Substitutions in a minibinder against the addiction module toxin RelE

The target was the addiction module toxin RelE from Eubacteriales.

Target sequence: MVDGGQSGGSRPICRRLSQASFRIYRGKRGDAMMRTIKIYVPPGQPGPLLEFLPTLDEKLRRKLLQQIVRLSQIHLCDLKEPHFKHFVLEKYNQLYELREKNKVLARIIFTIRDGDIILLAPFIKRQPRDTMKALEQSLKMLADIRDAPEFAVNMKWEEYL

Starting binder sequence: QAEPLDDEEAMNLALILLNIAKNPEDFIREMRRNGASDEQVKRGLRVYIFFQGLDIADYAKYLQ

Predicted structure:
Amino acid sequence: MVDGGQSGGSRPICRRLSQASFRIYRGKRGDAMMRTIKIYVPPGQPGPLLEFLPTLDEKLRRKLLQQIVRLSQIHLCDLKEPHFKHFVLEKYNQLYELREKNKVLARIIFTIRDGDIILLAPFIKRQPRDTMKALEQSLKMLADIRDAPEFAVNMKWEEYL
Amino acid sequence: QAEPLDDEEAMNLALILLNIAKNPEDFIREMRRNGASDEQVKRGLRVYIFFQGLDIADYAKYLQ
Repeated sequence: MVDGGQSGGSRPICRRLSQASFRIYRGKRGDAMMRTIKIYVPPGQPGPLLEFLPTLDEKLRRKLLQQIVRLSQIHLCDLKEPHFKHFVLEKYNQLYELREKNKVLARIIFTIRDGDIILLAPFIKRQPRDTMKALEQSLKMLADIRDAPEFAVNMKWEEYL
Repeated sequence: QAEPLDDEEAMNLALILLNIAKNPEDFIREMRRNGASDEQVKRGLRVYIFFQGLDIADYAKYLQ
């Protein structure tokens, strides 16, 4: 593992993992080097993300899924533009946005809870109000998860291929 | 060699290898070397093929 941390960080720097880094991952005390990706799935339904991804062309879907993979491996210091945004307004400051584009602007609102990523409302951004709608939808999903934690389920990667 | 992986660990390894493995054969070798079962390798390989934009039919012998 290569360490190049900036301003006084003692955490490993945000860089690509290698085979040697994976062997270190296996040897460490079970510390999560990778974040679990969870998605919102209400009972009896596939959930917004599973319904959204097939509507994208294959190139955009692959790029978006690649960003989700990156999100599972990234240190918080790398959650920054252009692919990530943290919302600063107090009502929404637990929320982040993952971004990709190919002809259209695809977005996924997410939060981080106990080191895990929870993917919430996905959407196509055409106007600023689309973001506000997705933020409000995401707060409702978080309320659902608070009341029923089983609605946040582990992402099964093979289901989105 | 390496201790067996649970399914979450195996998928995490597969996701790490997306940017490390040189080709599907290298991916398979690295998965096995790190303790992945045959079923875990198959699941990981499907993910790897998708992200690399490869044709899954070319790797049928590894998937069945």

All structures and changes in binding came from a computational model that assessed predicted interfaces, and none was measured.

The first mutant, E30D/F50I, altered binder Glu30 in helix 2, which had no stable target contact, and Phe50 in helix 3, which lay against target Arg62, Leu65 and Leu161 and formed a backbone hydrogen bond to Arg62. It ranked lower than its parent, the starting design. The model could not place it reliably, possibly because a shorter, branched isoleucine could not cover the same surface as the ring, although the substitutions were not separated.

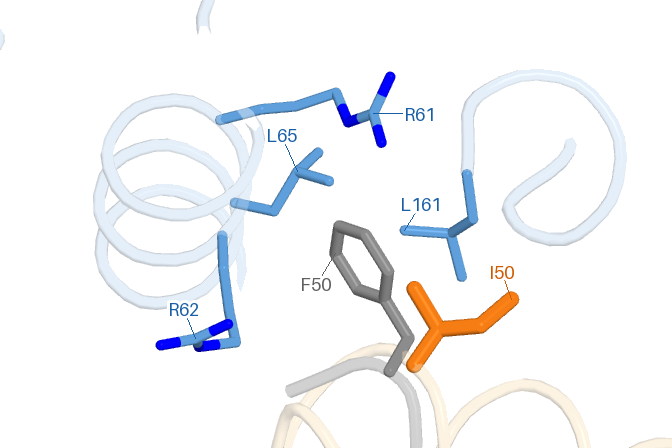
F50I with target Arg61, Arg62, Leu65 and Leu161, showing the old side chain in gray, the new one in orange and target residues in blue. These views use one predicted model apiece and draw its polar contacts as dashes; a bond that most other predictions lack is treated as absent in the text.

I20E replaced a helix 1 isoleucine that had no consistent contact with the target. The substitution was predicted to be harmless but offered no gain, and it was not kept. Glu20 touched target Ser18 and Gln19 and hydrogen-bonded to the Gln19 backbone. These polar contacts may only have repaid the cost of displacing water.

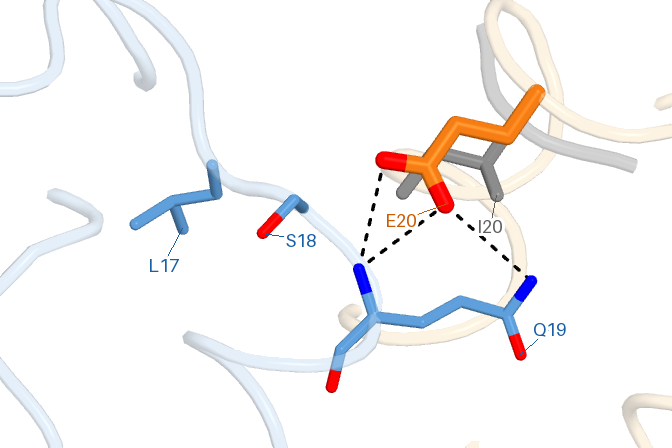
I20E with target Leu17, Ser18 and Gln19.

N12A/F50L changed binder Asn12, which rested on target Met34 from helix 1, and Phe50, the partner of target Arg62, Leu65 and Leu161. The predicted effect was negative, and the parent was retained. No dependable binding mode emerged. Leucine may have been an inadequate replacement for the flat ring, but shortening Asn12 could also have contributed.

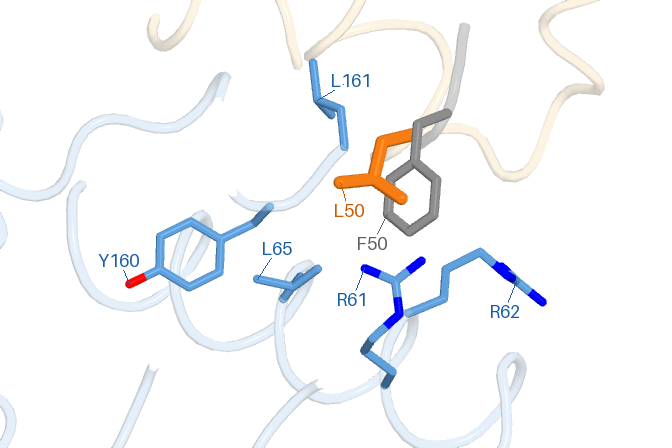
F50L with target Arg61, Arg62, Leu65, Tyr160 and Leu161.

A60E placed a charge in helix 4, where the binder's alanine had no regular target partner. The mutant ranked level with the parent and was set aside. The binder shifted, but Glu60 found no lasting contact either, consistent with a position outside the interface.

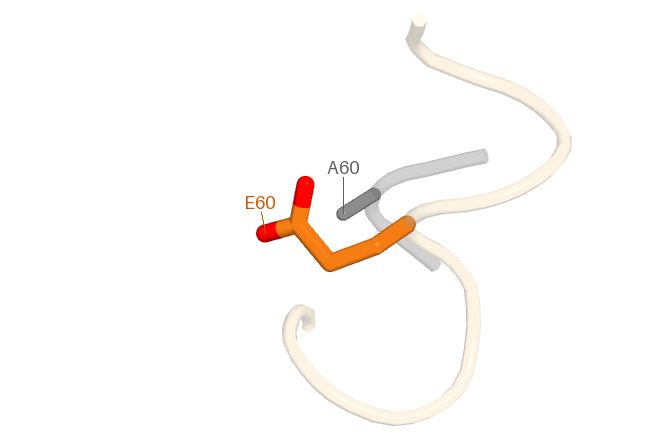
A60E, with no target residue near enough to be drawn.

F51M replaced the helix 3 phenylalanine that contacted target Leu65, Gln66, Val69 and Trp157. It was expected to enhance affinity greatly, and the mutant became the parent. Met51 no longer reached Val69 but kept the other partners and added a backbone hydrogen bond to Gln66. Binder Phe50 gained contact with target Glu58 and Arg61, while binder Val47 lost target Leu161. The flexible methionine probably fitted this site better than a rigid ring, allowing its neighbor to settle more fully against the target.

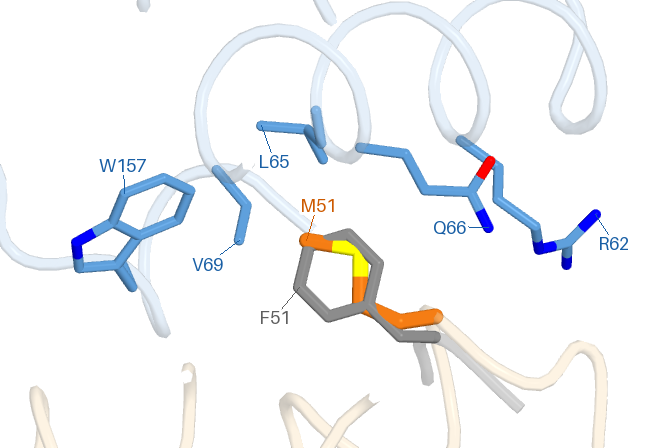
F51M with target Arg62, Leu65, Gln66, Val69 and Trp157.

I20E was tested again on the Met51 parent, in which Ile20 still lacked a stable target contact. The predicted effect was neutral, and isoleucine stayed. Glu20 again met target Ser18 and Gln19, with a further hydrogen bond to Gln19, and binder Glu9 formed a salt bridge with target Arg26. Added polar contacts were thus not enough to improve the ranking.

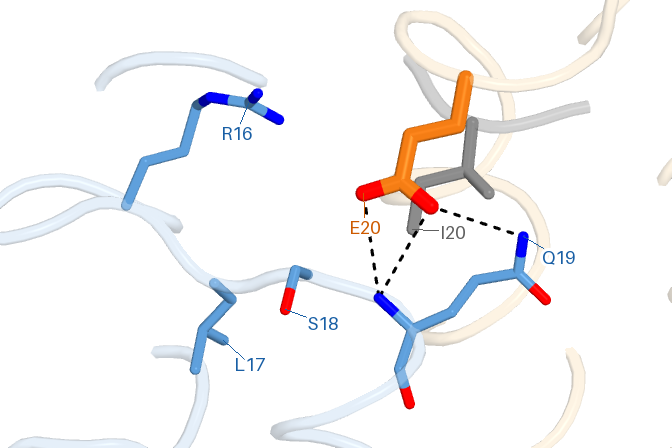
I20E with target Arg16, Leu17, Ser18 and Gln19.

L17F/F50M altered binder Leu17, a helix 1 residue without a steady partner, and Phe50, which now spanned target Glu58, Arg61, Arg62, Leu65 and Leu161. The result was a large predicted loss, and the mutant was discarded. Like the earlier mutants lacking Phe50, it could not be positioned with confidence. Each carried a second substitution, but together they suggested that the leucines and long charged side chains of this target patch needed a broad aromatic face.

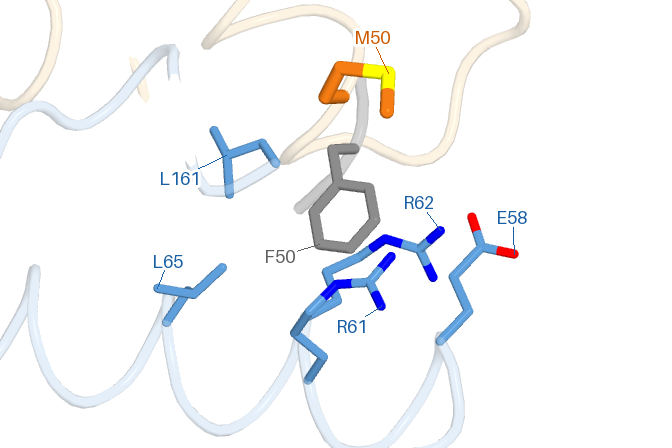
F50M with target Glu58, Arg61, Arg62, Leu65 and Leu161.

N34I/R43K replaced binder Asn34 in helix 2 and Arg43 in helix 3, which grazed target Arg26 and Glu158, respectively. Predicted affinity was essentially unchanged, and neither substitution was kept. In a shifted pose, Ile34 lay against target Tyr25 and Lys43 against target Glu158. The contacts did not explain why this closer packing brought no benefit.

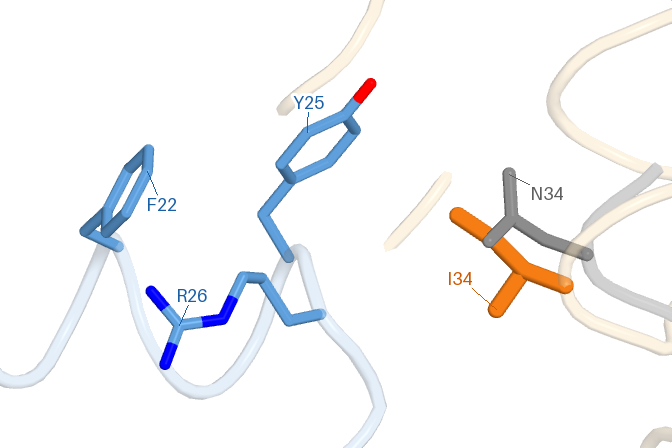
N34I with target Phe22, Tyr25 and Arg26.

R29A removed a binder arginine in helix 2 that made no persistent target contact. The mutant ranked alongside the parent and did not replace it. Ala29 also stayed clear of the target, suggesting that this side chain mattered little, although binder Val47 regained target Leu161.

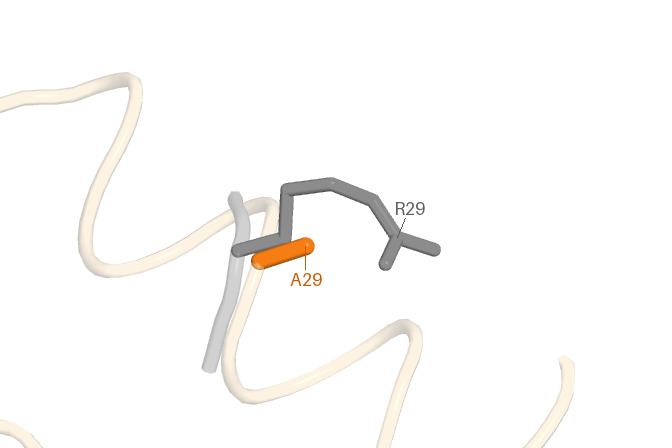
R29A, with no target residue within drawing distance.

R46Y/M51Y changed two helix 3 residues: Arg46, which brushed target Leu161, and Met51, which sat against target Leu65, Gln66 and Trp157. The pair was predicted to be very harmful and was rejected. The binder moved, and Tyr46 remained peripheral. Tyr51 kept the backbone hydrogen bond and touched target Gln66 and Val69, but lost Leu65 and Trp157. A poor fit for rings at position 51 would agree with the F51M result, though an effect of R46Y could not be excluded.

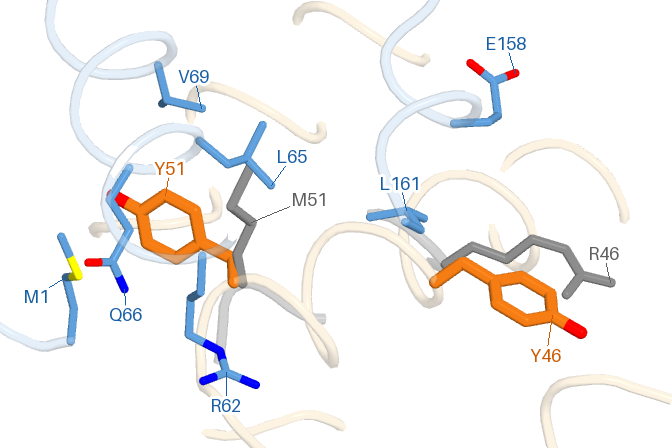
R46Y/M51Y with target residues including Leu65, Gln66, Val69, Glu158 and Leu161.

V47L enlarged a helix 3 valine that contacted target Trp157. Neither a gain nor a loss was predicted, so valine was retained. Leu47 met target Leu161 instead as the pose adjusted, apparently trading one hydrophobic contact for a comparable one.

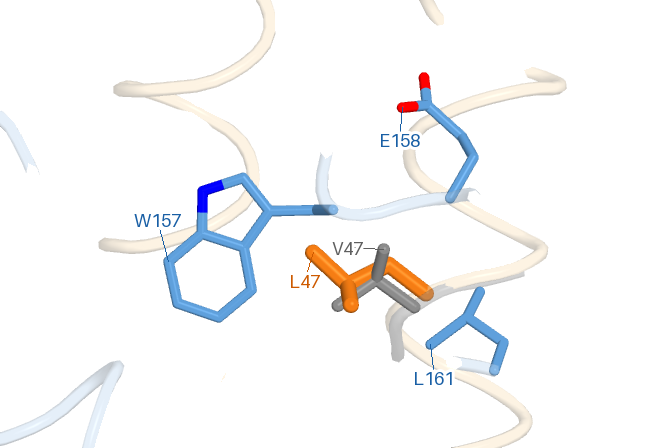
V47L with target Trp157, Glu158 and Leu161.

L17M/R46M replaced binder Leu17, which had no stable partner, and Arg46, at the fringe of target Leu161. The pair was predicted to be harmless, without improving on the parent, and was not adopted. Met17 made no lasting contact, and Met46 only skimmed target Glu158 and Leu161. New packing by binder Arg43 and Val47 may have offset the loss of the backbone hydrogen bond from binder Leu15 to target Gln73.

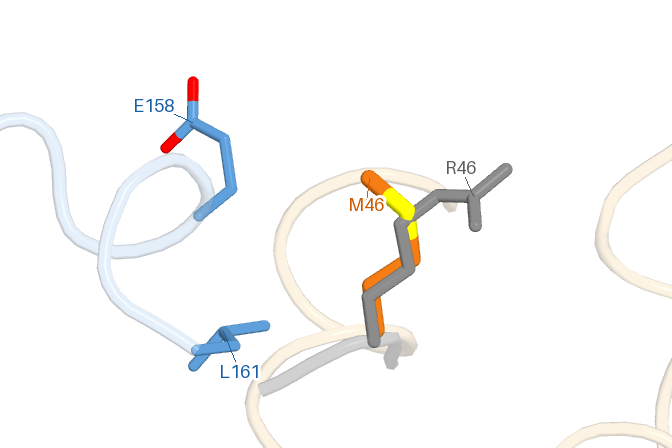
R46M with target Glu158 and Leu161.

E8Q/N19G altered two helix 1 residues, Glu8 and Asn19, which lightly touched target Thr36 and Gln73, respectively. The mutant ranked higher and became the parent. Gln8 made a marginal contact with target Asn154, Gly19 had no steady partner, and binder Arg43 settled against target Glu158. Removing a charge and a polar side chain may have eased the seating of helix 1, but the local contacts explained little, and neither substitution could be credited alone.

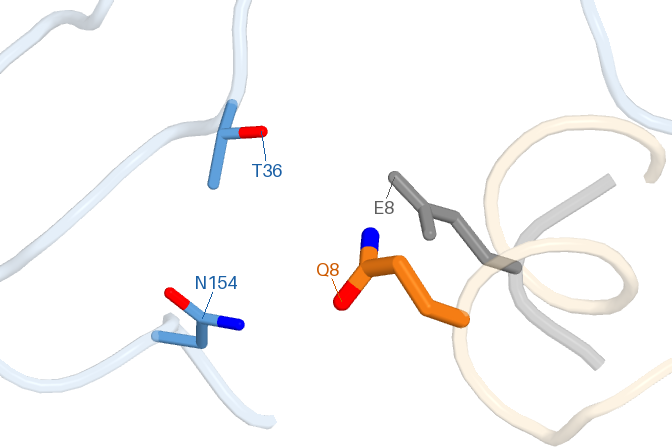
E8Q with target Thr36 and Asn154.

L5K replaced a leucine in the binder's N-terminal loop that leaned on target Arg29. Expected affinity stayed about the same, and leucine was kept. Lys5 lost that contact, plausibly through charge repulsion. A new hydrogen bond from binder Gln8 to target Asn154 and packing of binder Ile20 against target Tyr25 may have compensated.

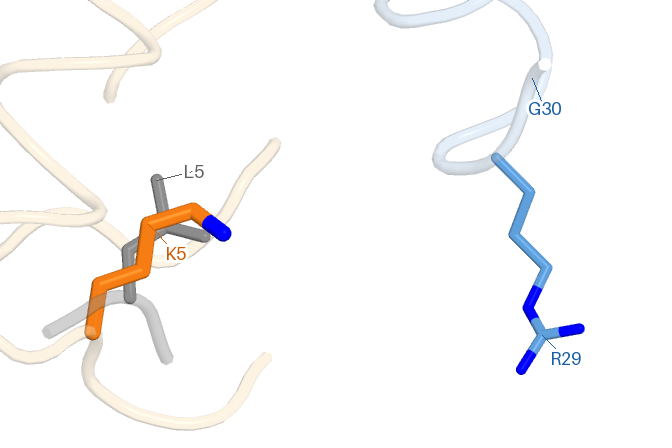
L5K with target Arg29 and Gly30.

I20E/A60E changed binder Ile20, which in this parent touched target Phe22, and Ala60, which remained outside the interface. The predicted effect was negligible, and the parent stood. Neither glutamate engaged the target consistently, implying that the Phe22 contact was dispensable.

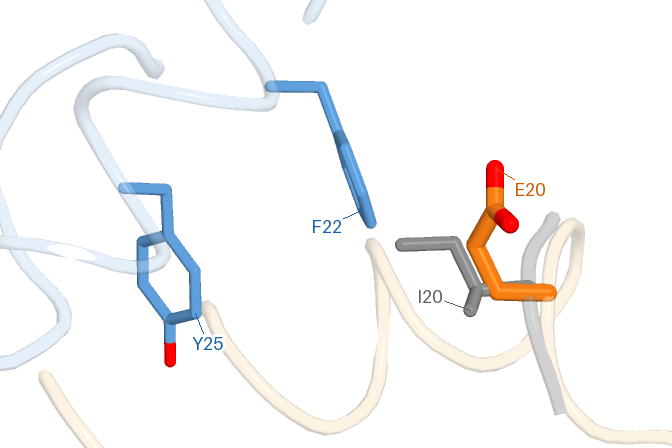
I20E with target Phe22 and Tyr25.

I20E/R33A replaced the same partner of target Phe22 along with binder Arg33 in helix 2, whose positive charge lay close to target Arg26. The mutant ranked with the parent and was not carried forward. Neither new residue held a target contact, and the shifted binder withdrew Leu13 and Ile16 from target Tyr25. Any relief of repulsion may have been canceled by the lost packing.

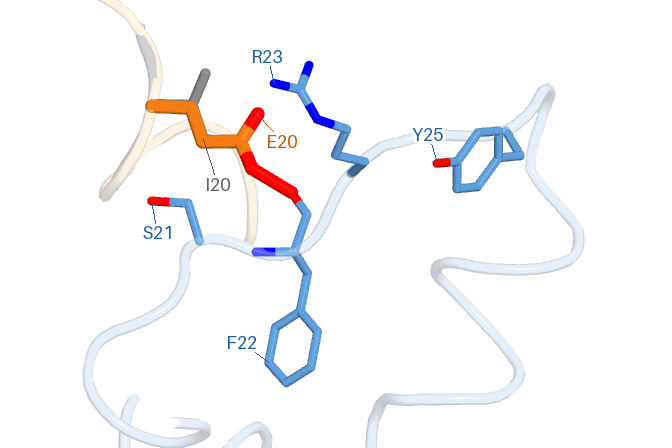
I20E with target Ser21, Phe22, Arg23 and Tyr25.

V41T introduced a hydroxyl group at a helix 3 position with no regular target contact. It was predicted to be neutral and was not retained. Thr41 likewise stayed off the target, and its similarity in shape to valine probably limited any disturbance.

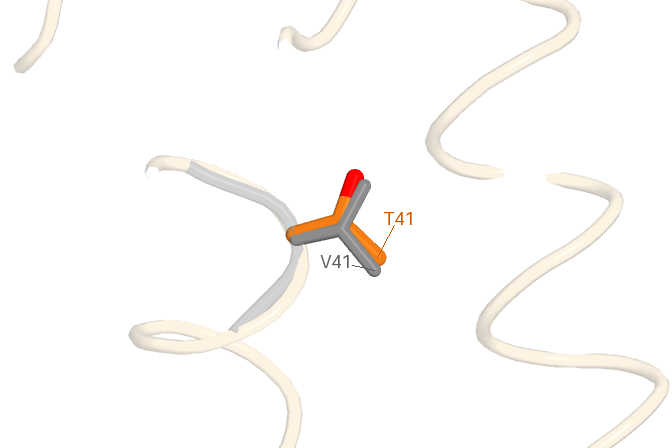
V41T, with the old binder superimposed on the new pose and no target residue close enough to be drawn.

N12W put tryptophan in place of the helix 1 asparagine that rested on target Met34. The substitution was expected to reduce affinity and was rejected. Trp12 still touched Met34, but the binder shifted and its Leu15 lost contact with that residue. The bulky indole probably displaced helix 1 from a closer fit.

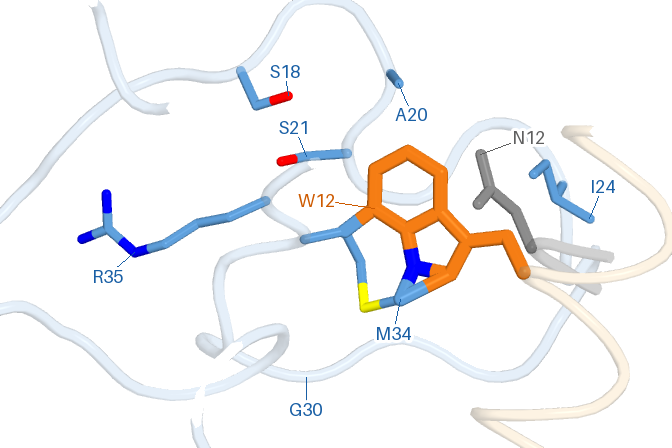
N12W with target residues including Ser21, Ile24, Gly30, Met34 and Arg35.

L15N replaced the helix 1 leucine that bridged target Met34, Val69 and Trp157 and made a backbone hydrogen bond to target Gln73. The outcome was a predicted loss, leaving the parent in place. Asn15 kept Val69 and the hydrogen bond but lost Met34 and Trp157. The binder repositioned, gaining contacts through Ala10, Met11 and Gln40 while losing packing through Arg43 and Val47. A polar amide was probably ill suited to this hydrophobic patch.

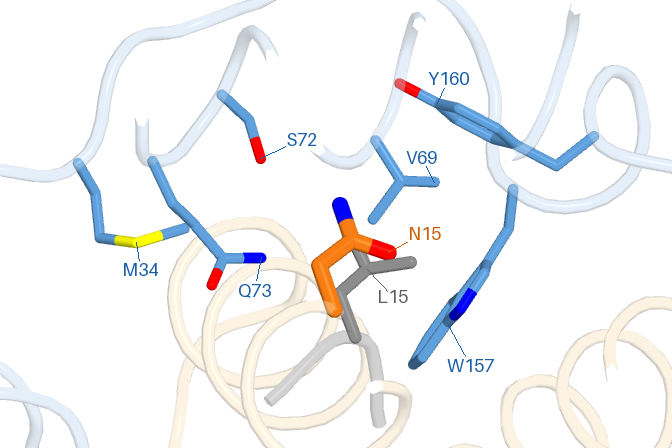
L15N with target Met34, Val69, Ser72, Gln73, Trp157 and Tyr160.

The best design overall was E8Q/N19G/F51M, which ranked far higher than the starting binder and had a confidently predicted interface.

Final binder sequence: QAEPLDDQEAMNLALILLGIAKNPEDFIREMRRNGASDEQVKRGLRVYIFMQGLDIADYAKYLQ

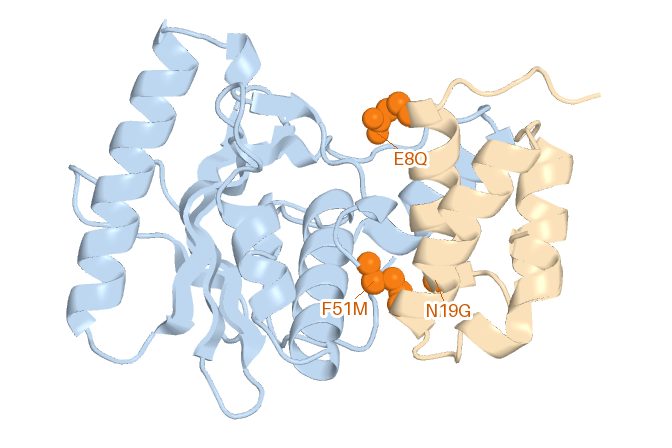
The final complex, with the target in pale blue, the binder in pale orange and side chains that differ from the start as orange spheres.

The predictions favored a largely hydrophobic interface carried by binder helices 1 and 3. In helix 3, they favored phenylalanine at position 50, spread across target Glu58, Arg61, Arg62, Leu65 and Leu161, and flexible methionine at position 51, against target Leu65, Gln66 and Trp157. Valine and leucine served similarly at position 47. In helix 1, they favored leucine at position 15, against target Met34, Val69 and Trp157, a modest side chain such as asparagine at position 12, and Gln8 with Gly19 as a pair. Packing by binder Met11, Leu13, Ile16 and Leu18, and salt bridges from binder Glu3 and Glu9 to target Arg29, also featured in the model but were not tested by substitution.

The predictions argued against aromatic rings at binder position 51, a bulky residue at 12 and a small polar one at 15. On the evidence of double mutants only, they also disfavored replacing Phe50 with isoleucine, leucine or methionine. Changing the charge at peripheral binder positions 5, 20, 29, 33 and 60 brought no predicted gain.